The target is a bacterial antibiotic biosynthesis monooxygenase, possibly one domain of a longer protein. The site combined strands, helices and loops, with hydrophobic side chains lying among charged ones. All structures and outcomes here were computed, and none was measured in an assay.

Target sequence: MGIARQYVLKAAPGRGDELATALRALADRVRAVPGCEGVEILGDLADEHRFVLLERWASMEAHKRSADLLPKDSFAEVMSILGAKPEAANLTPLHSS

Starting antibody Fv: VH: QVQLVQSGGGVVQPGRSLKLSCLASGYTFTKYDMNWVKQRPGRGLEWIGRIDVGNGDTHYNQDFKDRFTISRDKSKNTLYLQMNSLRPEDTAVYYCAREDRVKLGDWGQGTLVTVSS VL: DIQMTQSPSTLSASVGDRVTITCKASENIFNFVSWYQQKPGKAPKLLIYGASTLQTGVPSRFSGSGSGTDFTLTISSLQPDDFATYYCGQNFFESGTFGQGTKVEVK

Folding the sequences together gives this model.
Amino acid sequence: MGIARQYVLKAAPGRGDELATALRALADRVRAVPGCEGVEILGDLADEHRFVLLERWASMEAHKRSADLLPKDSFAEVMSILGAKPEAANLTPLHSS
Amino acid sequence: QVQLVQSGGGVVQPGRSLKLSCLASGYTFTKYDMNWVKQRPGRGLEWIGRIDVGNGDTHYNQDFKDRFTISRDKSKNTLYLQMNSLRPEDTAVYYCAREDRVKLGDWGQGTLVTVSS
Amino acid sequence: DIQMTQSPSTLSASVGDRVTITCKASENIFNFVSWYQQKPGKAPKLLIYGASTLQTGVPSRFSGSGSGTDFTLTISSLQPDDFATYYCGQNFFESGTFGQGTKVEVK
């Protein structure tokens, strides 16, 4: 069953553009992983430092396997730019239009 | 050098309250998150919660959020844990720890709280 | 919340042994695991962070590896000072968590 993986990420002050660039690079790497069906990066219109990374996976197992298929330091650049801890959630798609 | 000196423990009866203190020195107090960690006798480490010392925002383990409150006094470089409605299972050593991003690198010496009738 | 499951819970070993402790996270935490050592009556001491980075002052016989969900702490040649309880932990997400601990004791 397909799932979505959501991250909420906040850049350190003044580093929003840097985070956006790092997230695009991460998204390209994640999109190449078997079982990844798409990756979106959304910026918060009210807060230039806040971003949502949304990943679509064919299954929870595919998402869990991605840890073995991505370089060990794949998230390190993103973490170095953050001003707050990321939030994460596993979501079930209920409707798409 | 970072020092975290804890105080405020003791023996209390069930249903009472207790406030623990953690005095920080050797660094800029407002620049790091501070955490509280519980350890029951002979048991593992249990994360209670965290405070952003600068802005005061808190995050709690769900098991503690209704009875425990984390606060700080920036002018005194002191972190607090207010524990209410204490139960026998709250008998434990309580640690404060300074967080540097994703690691807990500096720990206080621990404070024993005993909840006993 | 992320669960951290350590294995084994207790390990009997002799001085000189190679000791391996594993930690499995219920979700991908990339490389953001830390390892702590605790001796009776003492506060935990950070050994390793970022899965493999040795904290300053920690002996080089300690090493860490892994990424994603599976992580390992290795002591290459156990010393008398290394009999202790070891914890993995993560503070990557807003709610921090620890493994249940692994006690390394004299065989």

Numbering runs sequentially along each chain. Antibody residues carry VH or VL, and residues without a prefix belong to the target.

In the starting model, phenylalanines from CDR-L1 and CDR-L3 covered Y7, F75, M79, P86 and A88. VL E27 formed a salt bridge with R5, and VH E99 another with K85. This design was the first lead, and each mutant was built on and compared with the current lead.

## Mutant 1

VL N28Q + F30Y + F92Y altered the light-chain face. VL N28 had rested on A67, VL F30 on Y7 and F75, and VL F92 on F75, M79 and P86. The mutant ranked worse, with no reliable pose. Tyrosine hydroxyls may be awkward to bury on this hydrophobic surface, although the longer glutamine could also have contributed.

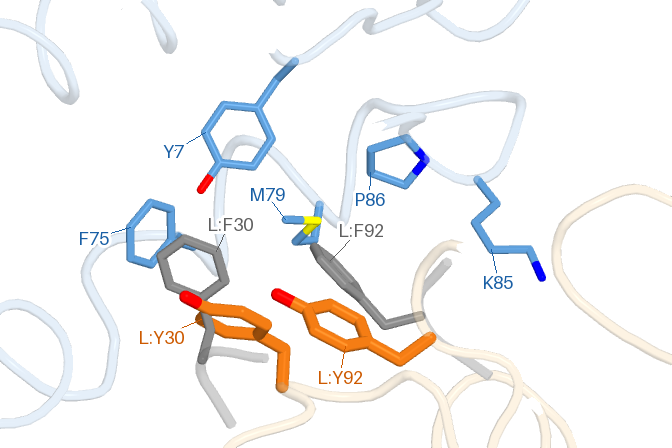
VL F92Y and F30Y near Y7, F75, M79 and P86, with old side chains gray, new ones orange and target residues blue. Only one of the repeated predictions is pictured each time, with dashes for its possible hydrogen bonds; the discussion ignores those that don't recur across predictions.

## Mutant 2

Next came VH R101A + VH V102L + VL N91L. In CDR-H3, VH R101 had hydrogen-bonded to the L82 backbone and, through its own backbone, to K85, while VH V102 grazed M79 and K85. The VL N91 backbone also bonded to K85. The predicted effect was negative, and the complex could not be placed confidently. Removing polar side chains around a lysine was a plausible cost.

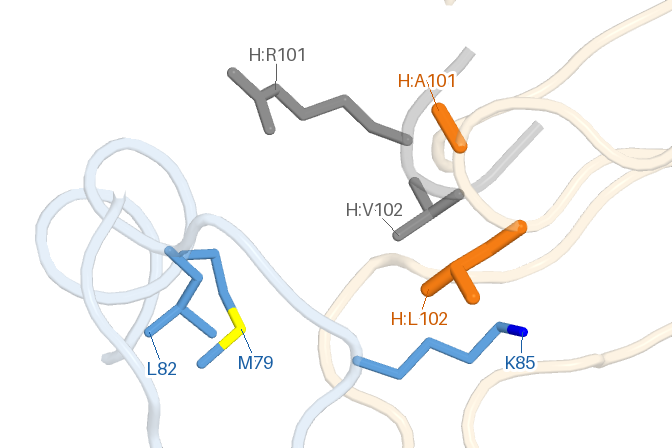
VH R101A and V102L beside M79, L82 and K85.

## Mutant 3

VH K31N + VH V102L + VL N91L repeated both leucines near K85 and changed a CDR-H1 lysine that had no steady contact. This too ranked worse and gave no dependable pose. Since VH R101 was intact, suspicion fell on the shared leucines, without distinguishing between them.

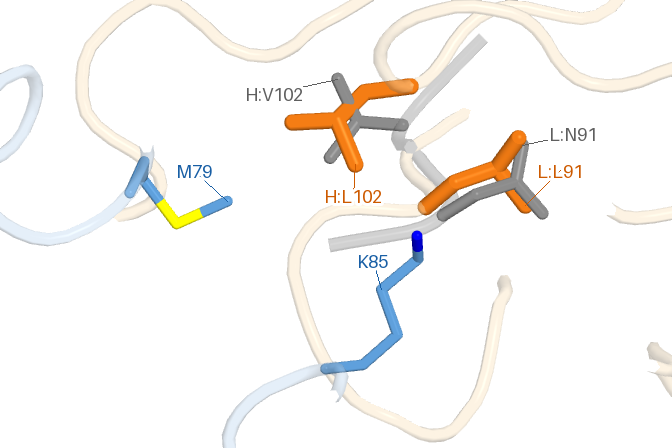
VH V102L and VL N91L with M79 and K85.

## Mutant 4

VH E99S + VL F93Y + VL E94P changed the salt-bridge partner of K85, a ring lying on Y7, P86 and A88, and a glutamate pressed against the like-charged E87. The combination was predicted to be damaging, and its pose was uncertain. Any relief of repulsion may have been outweighed by losing the salt bridge, adding a hydroxyl or constraining the loop with proline.

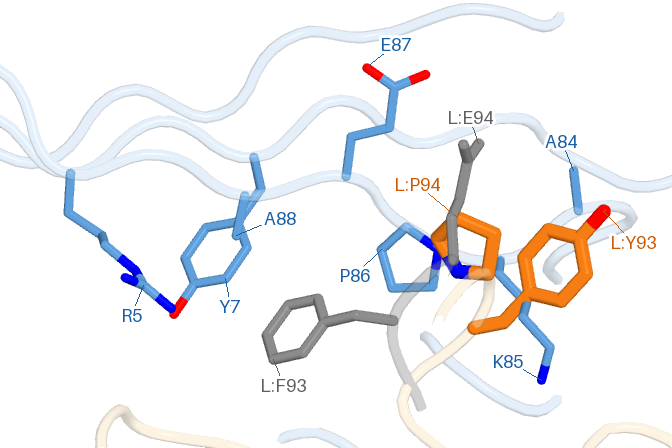
VL F93Y and E94P, laid onto the earlier design's pose, near Y7, P86, E87 and A88.

## Mutant 5

VL E27N + F92D + F93M replaced the partner of R5 and both CDR-L3 rings, which together had covered Y7, F75, M79, P86 and A88. The modelled interaction got weaker, and no trustworthy pose emerged. Aspartate is costly to bury against nonpolar groups, and asparagine cannot form a salt bridge, so there were several possible causes.

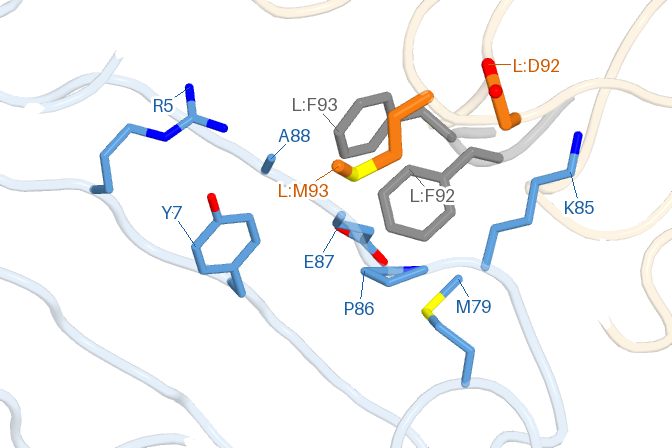
VL F93M and F92D near Y7, M79, P86 and A88.

## Mutant 6

VL N91D + F92Y changed a residue whose backbone bonded to K85 and the neighbouring ring on F75, M79 and P86. The pair was predicted to be tolerated, ranking about level with the current lead, which was kept.

The pose shifted. VL D91 formed a salt bridge with K85, and VH D33 gained one with K10, but VL E27 lost R5 and VL Y92 only brushed R5, Y7 and P86. Gains and losses apparently cancelled.

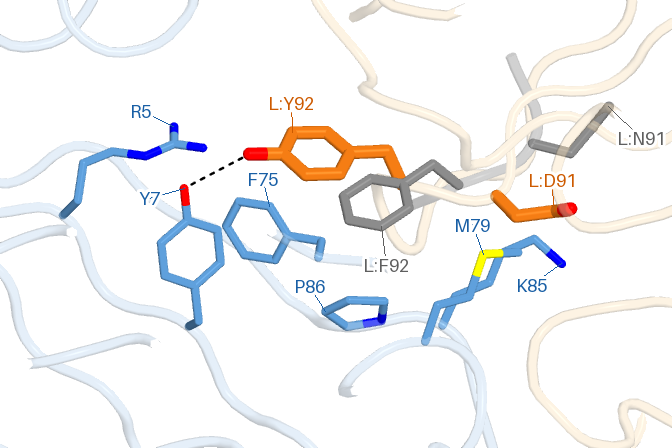
VL F92Y and N91D among R5, Y7, F75, M79, K85 and P86.

## Mutant 7

VL E27W + F30L + F93M replaced the acid paired with R5 and the two rings touching Y7. The result ranked worse, without a credible pose, so the starting design remained the lead. All the new residues were hydrophobic, suggesting that hydrophobicity alone could not substitute for ring shape and charge pairing.

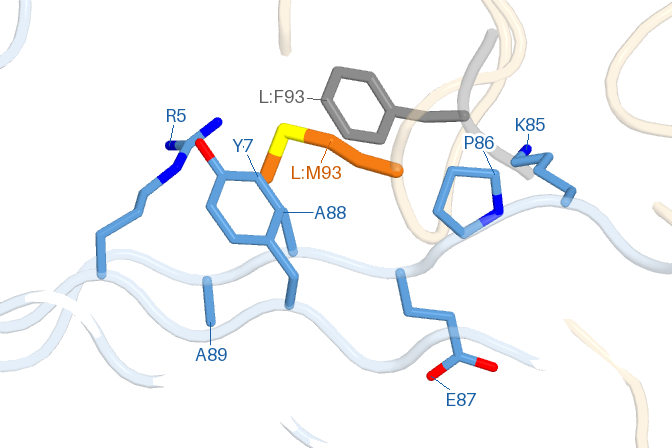
VL F93M near R5, Y7, P86 and A88.

## Mutant 8

In VH R50Y + VH D100E + VL S95P, only the CDR-H2 arginine had steadily touched the target, lying against the similarly positive K85. The modelled interaction got much stronger, and all three swaps entered the current lead.

VH Y50 packed on K85 and hydrogen-bonded to its backbone, probably replacing repulsion with a good fit. VH E100 and VL P95 made no steady contact, though they may have shaped their loops, so the credit could not be divided. Elsewhere, VL N28 gained hydrogen bonds to R5 and the H63 backbone, while VH R101 lost its bond to K85.

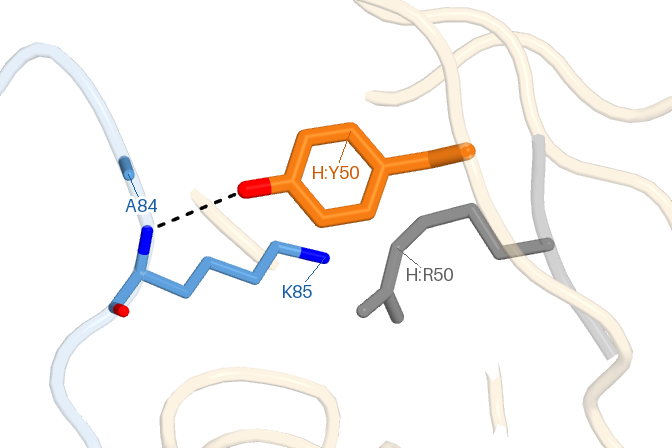
VH R50Y beside A84 and K85.

## Mutant 9

VH V102Y + VL N91G changed a valine now without steady contact and an asparagine that bonded to K85 through both backbone and side chain. The predicted effect was positive, and both swaps were carried forward.

VH Y102 reached M79 and K85, while VL G91 kept the backbone bond. The larger ring probably covered surface that valine had left open, and glycine may have made room, but neither was tested alone.

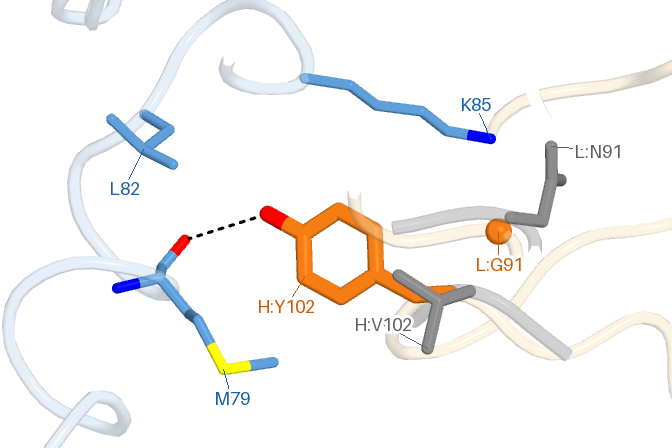
VH V102Y and VL N91G around M79, L82 and K85.

## Mutant 10

VH Y50R + VH Y102L + VL F93Y changed the tyrosine on K85, the tyrosine on M79 and K85, and the ring on Y7, P86 and A88. It ranked far worse, with no convincing pose. Returning arginine to VH 50 presumably restored the repulsion with K85, though the other swaps may have added to the loss.

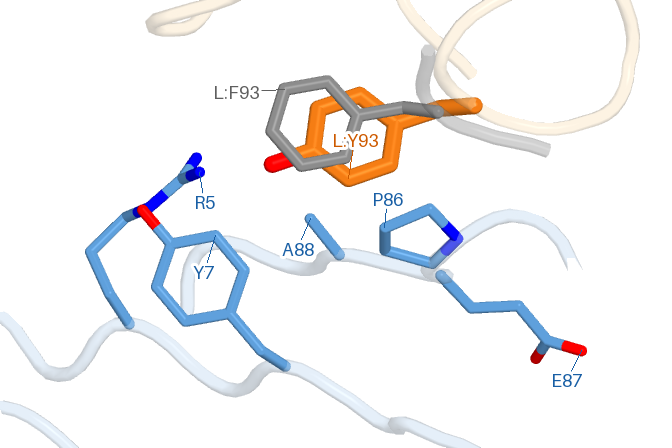
VL F93Y near R5, Y7, P86 and A88.

## Mutant 11

VL F32L + F93L exchanged two rings for leucines. VL F32 had lain on F75 and M79, and VL F93 on Y7, P86 and A88. The modelled interaction got much weaker.

VL L32 kept M79 but lost F75, and VL L93 kept Y7 and A88 but lost P86. VL N28 also lost its hydrogen bonds to R5 and H63. Leucine seemed too small to span these surfaces as a flat ring had.

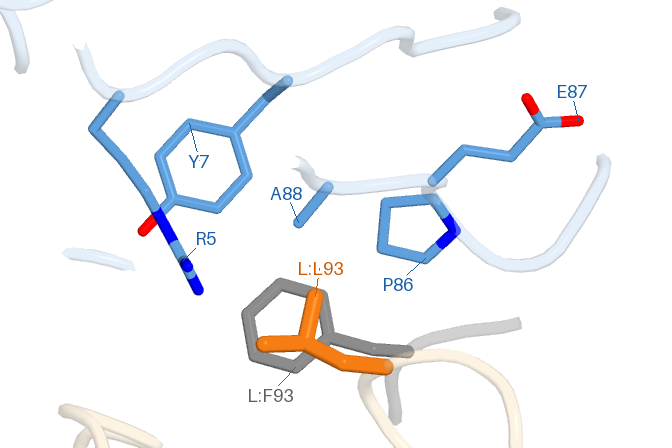
VL F93L with Y7, P86 and A88.

## Mutant 12

VH K31D + VH G54K + VL E94Q changed two residues without steady contacts and a glutamate that lay against E87 and shared a backbone hydrogen bond with P86. The set was predicted to be advantageous and became the current lead.

VL Q94 kept the P86 bond and no longer packed on E87. Removing a negative charge beside that acid was a plausible benefit. VH D31 and VH K54 had no steady contacts either, so contacts could not explain any part they played.

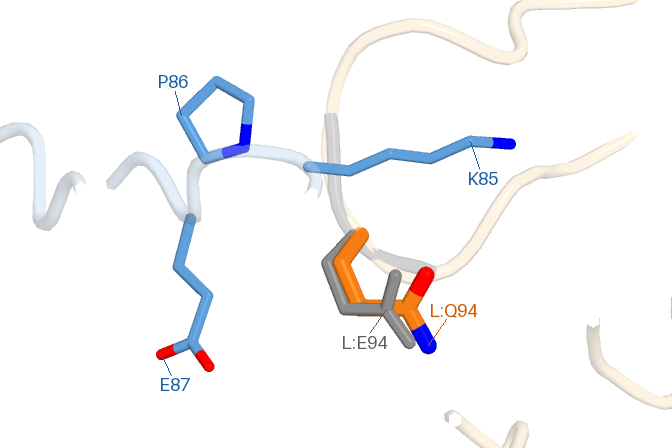
VL E94Q beside K85, P86 and E87.

## Mutant 13

VH R101W + VL E27L + VL F30V replaced an arginine now just skimming M79 and S80, the acid paired with R5, and a ring now on A67 and F75. The predicted effect was strongly negative, and the pose could not be resolved. Lost charge pairing, reduced helix coverage and a bulky tryptophan were all possible causes.

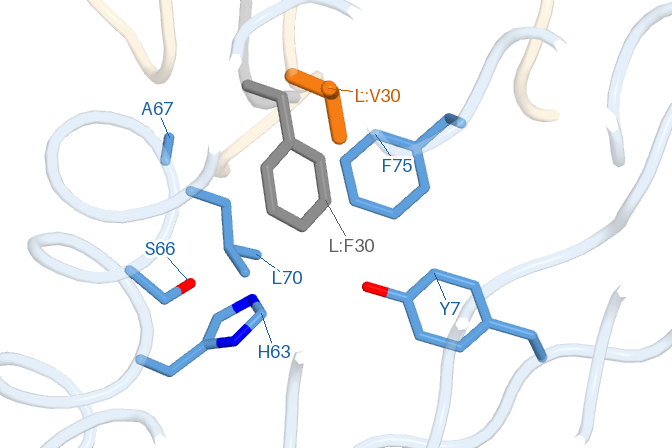
VL F30V near Y7, A67, L70 and F75.

## Mutant 14

VH Y102I + VL E27Q + VL F30V altered the residues contacting M79, R5, and A67 with F75, respectively. The mutant ranked worse.

VH I102 hardly reached M79, VL Q27 made a hydrogen bond to R5 in place of the salt bridge, and VL V30 held only F75. VL Q94 gained a bond to the K85 backbone, but that apparently did not offset the thinner contacts at the swapped positions.

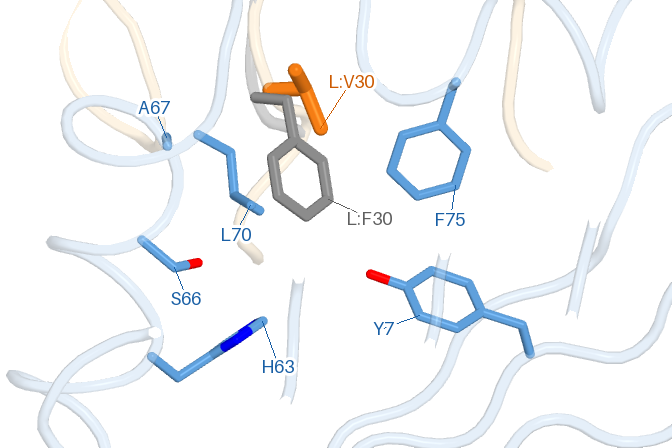
VL F30V with H63, A67, L70 and F75.

## Mutant 15

VH Y50R + VH Y102L + VL F30Y changed the rings on K85, on M79, and on A67 and F75. This was predicted to be severely damaging, and no reliable pose was found. It shared both VH swaps with mutant 10, which pointed toward that pair without clearing VL F30Y.

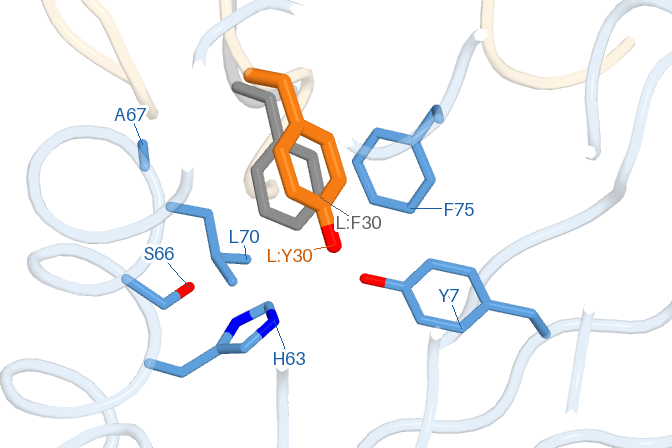
VL F30Y, laid onto the earlier design's pose, near Y7, A67 and F75.

## Mutant 16

VH Y102F + VL F93Q removed the hydroxyl from the ring on M79 and put an amide in place of the ring on Y7, P86 and A88. The pair ranked far worse.

VH F102 packed on K85 instead of M79. VL Q93 hydrogen-bonded to R5 but gave up the packing, and VL N28 lost R5 and H63. One polar contact was probably poor compensation for uncovering a hydrophobic patch.

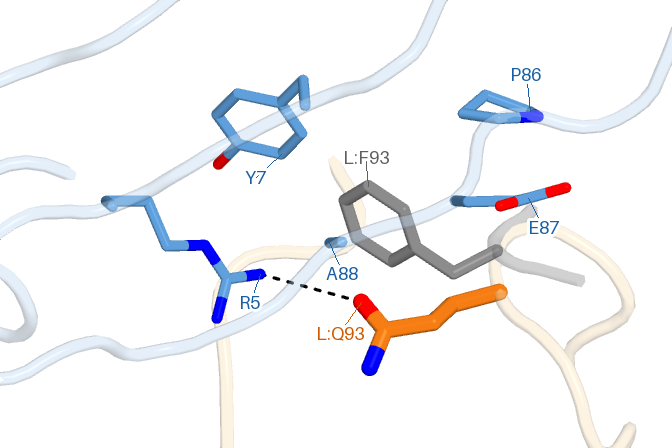
VL F93Q near R5, Y7, P86 and A88.

## Mutant 17

VH K54D + VL F93S + VL Q94T changed a lysine without steady contact, the ring on Y7, P86 and A88, and the backbone partner of P86. The modelled interaction weakened sharply.

VL S93 bonded to the P86 backbone, while VL T94 only grazed K85 and P86. VL F92 picked up Y7 and F75, but CDR-L1 lost contacts with H63, K64 and A67. The smaller side chains may have let the light chain settle differently, at the expense of its hold on the helix.

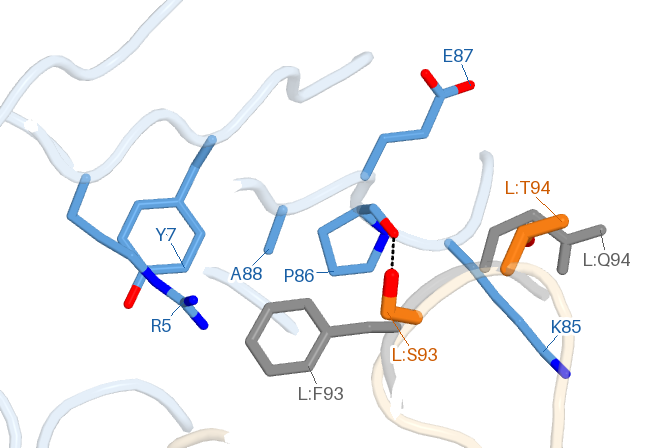
VL F93S and Q94T near Y7, K85, P86 and A88.

## Mutant 18

VH Y50S + VH Y102W + VL F93N replaced the rings on K85, on M79, and on Y7, P86 and A88. The predicted effect was heavily negative.

The pose shifted. VH W102 spread over M79, L82, A84 and K85, and VL N93 bonded to the A88 backbone. However, VH S50 had no steady contact, and CDR-L1 again lost contacts with H63, K64 and A67. Broader packing at one position apparently could not repay the loss of two other rings.

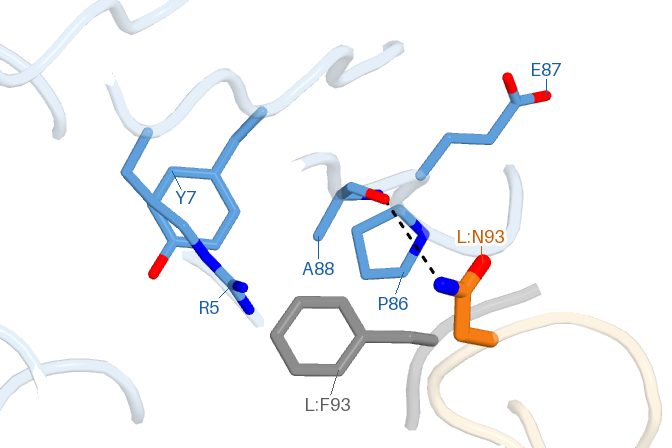
VL F93N near R5, Y7, P86 and A88.

## The final design

Mutant 12 was the best overall, ranking far better than the start and having a confidently predicted interface. It carried VH K31D + R50Y + G54K + D100E + V102Y and VL N91G + E94Q + S95P.

Final sequence: VH: QVQLVQSGGGVVQPGRSLKLSCLASGYTFTDYDMNWVKQRPGRGLEWIGYIDVKNGDTHYNQDFKDRFTISRDKSKNTLYLQMNSLRPEDTAVYYCAREERYKLGDWGQGTLVTVSS VL: DIQMTQSPSTLSASVGDRVTITCKASENIFNFVSWYQQKPGKAPKLLIYGASTLQTGVPSRFSGSGSGTDFTLTISSLQPDDFATYYCGQGFFQPGTFGQGTKVEVK

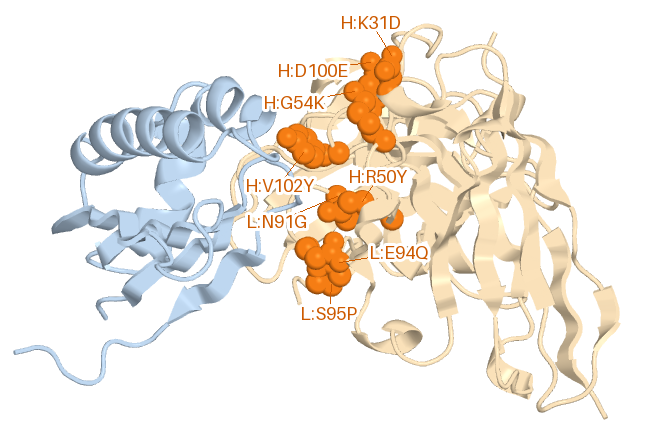
The whole final complex, with the target pale blue, the binder pale orange and side chains that differ from the start as orange spheres.

## What the target wants

The predictions favored surrounding K85 with an acid at VH 99, a tyrosine at VH 50 and the backbone of a glycine at VL 91. They also favored aromatic cover for the hydrophobic surface: VL F30 on A67 and F75, VL F32 on F75 and M79, VL F92 on M79 and P86, VL F93 on Y7, P86 and A88, and VH Y102 on M79. Polar residues completed the interface, with VL E27 pairing with R5, VL N28 bonding to R5, H63 and S66, and neutral VL Q94 meeting the P86 backbone.

The models argued against a positive charge at VH 50, an acid at VL 94 beside E87, and loss of the acid facing R5. Smaller or polar replacements for the rings also fared poorly, and every mutant that changed VL F30 or VL F93 ranked worse. Because swaps always came in groups, these preferences were inferred from combinations rather than established one position at a time.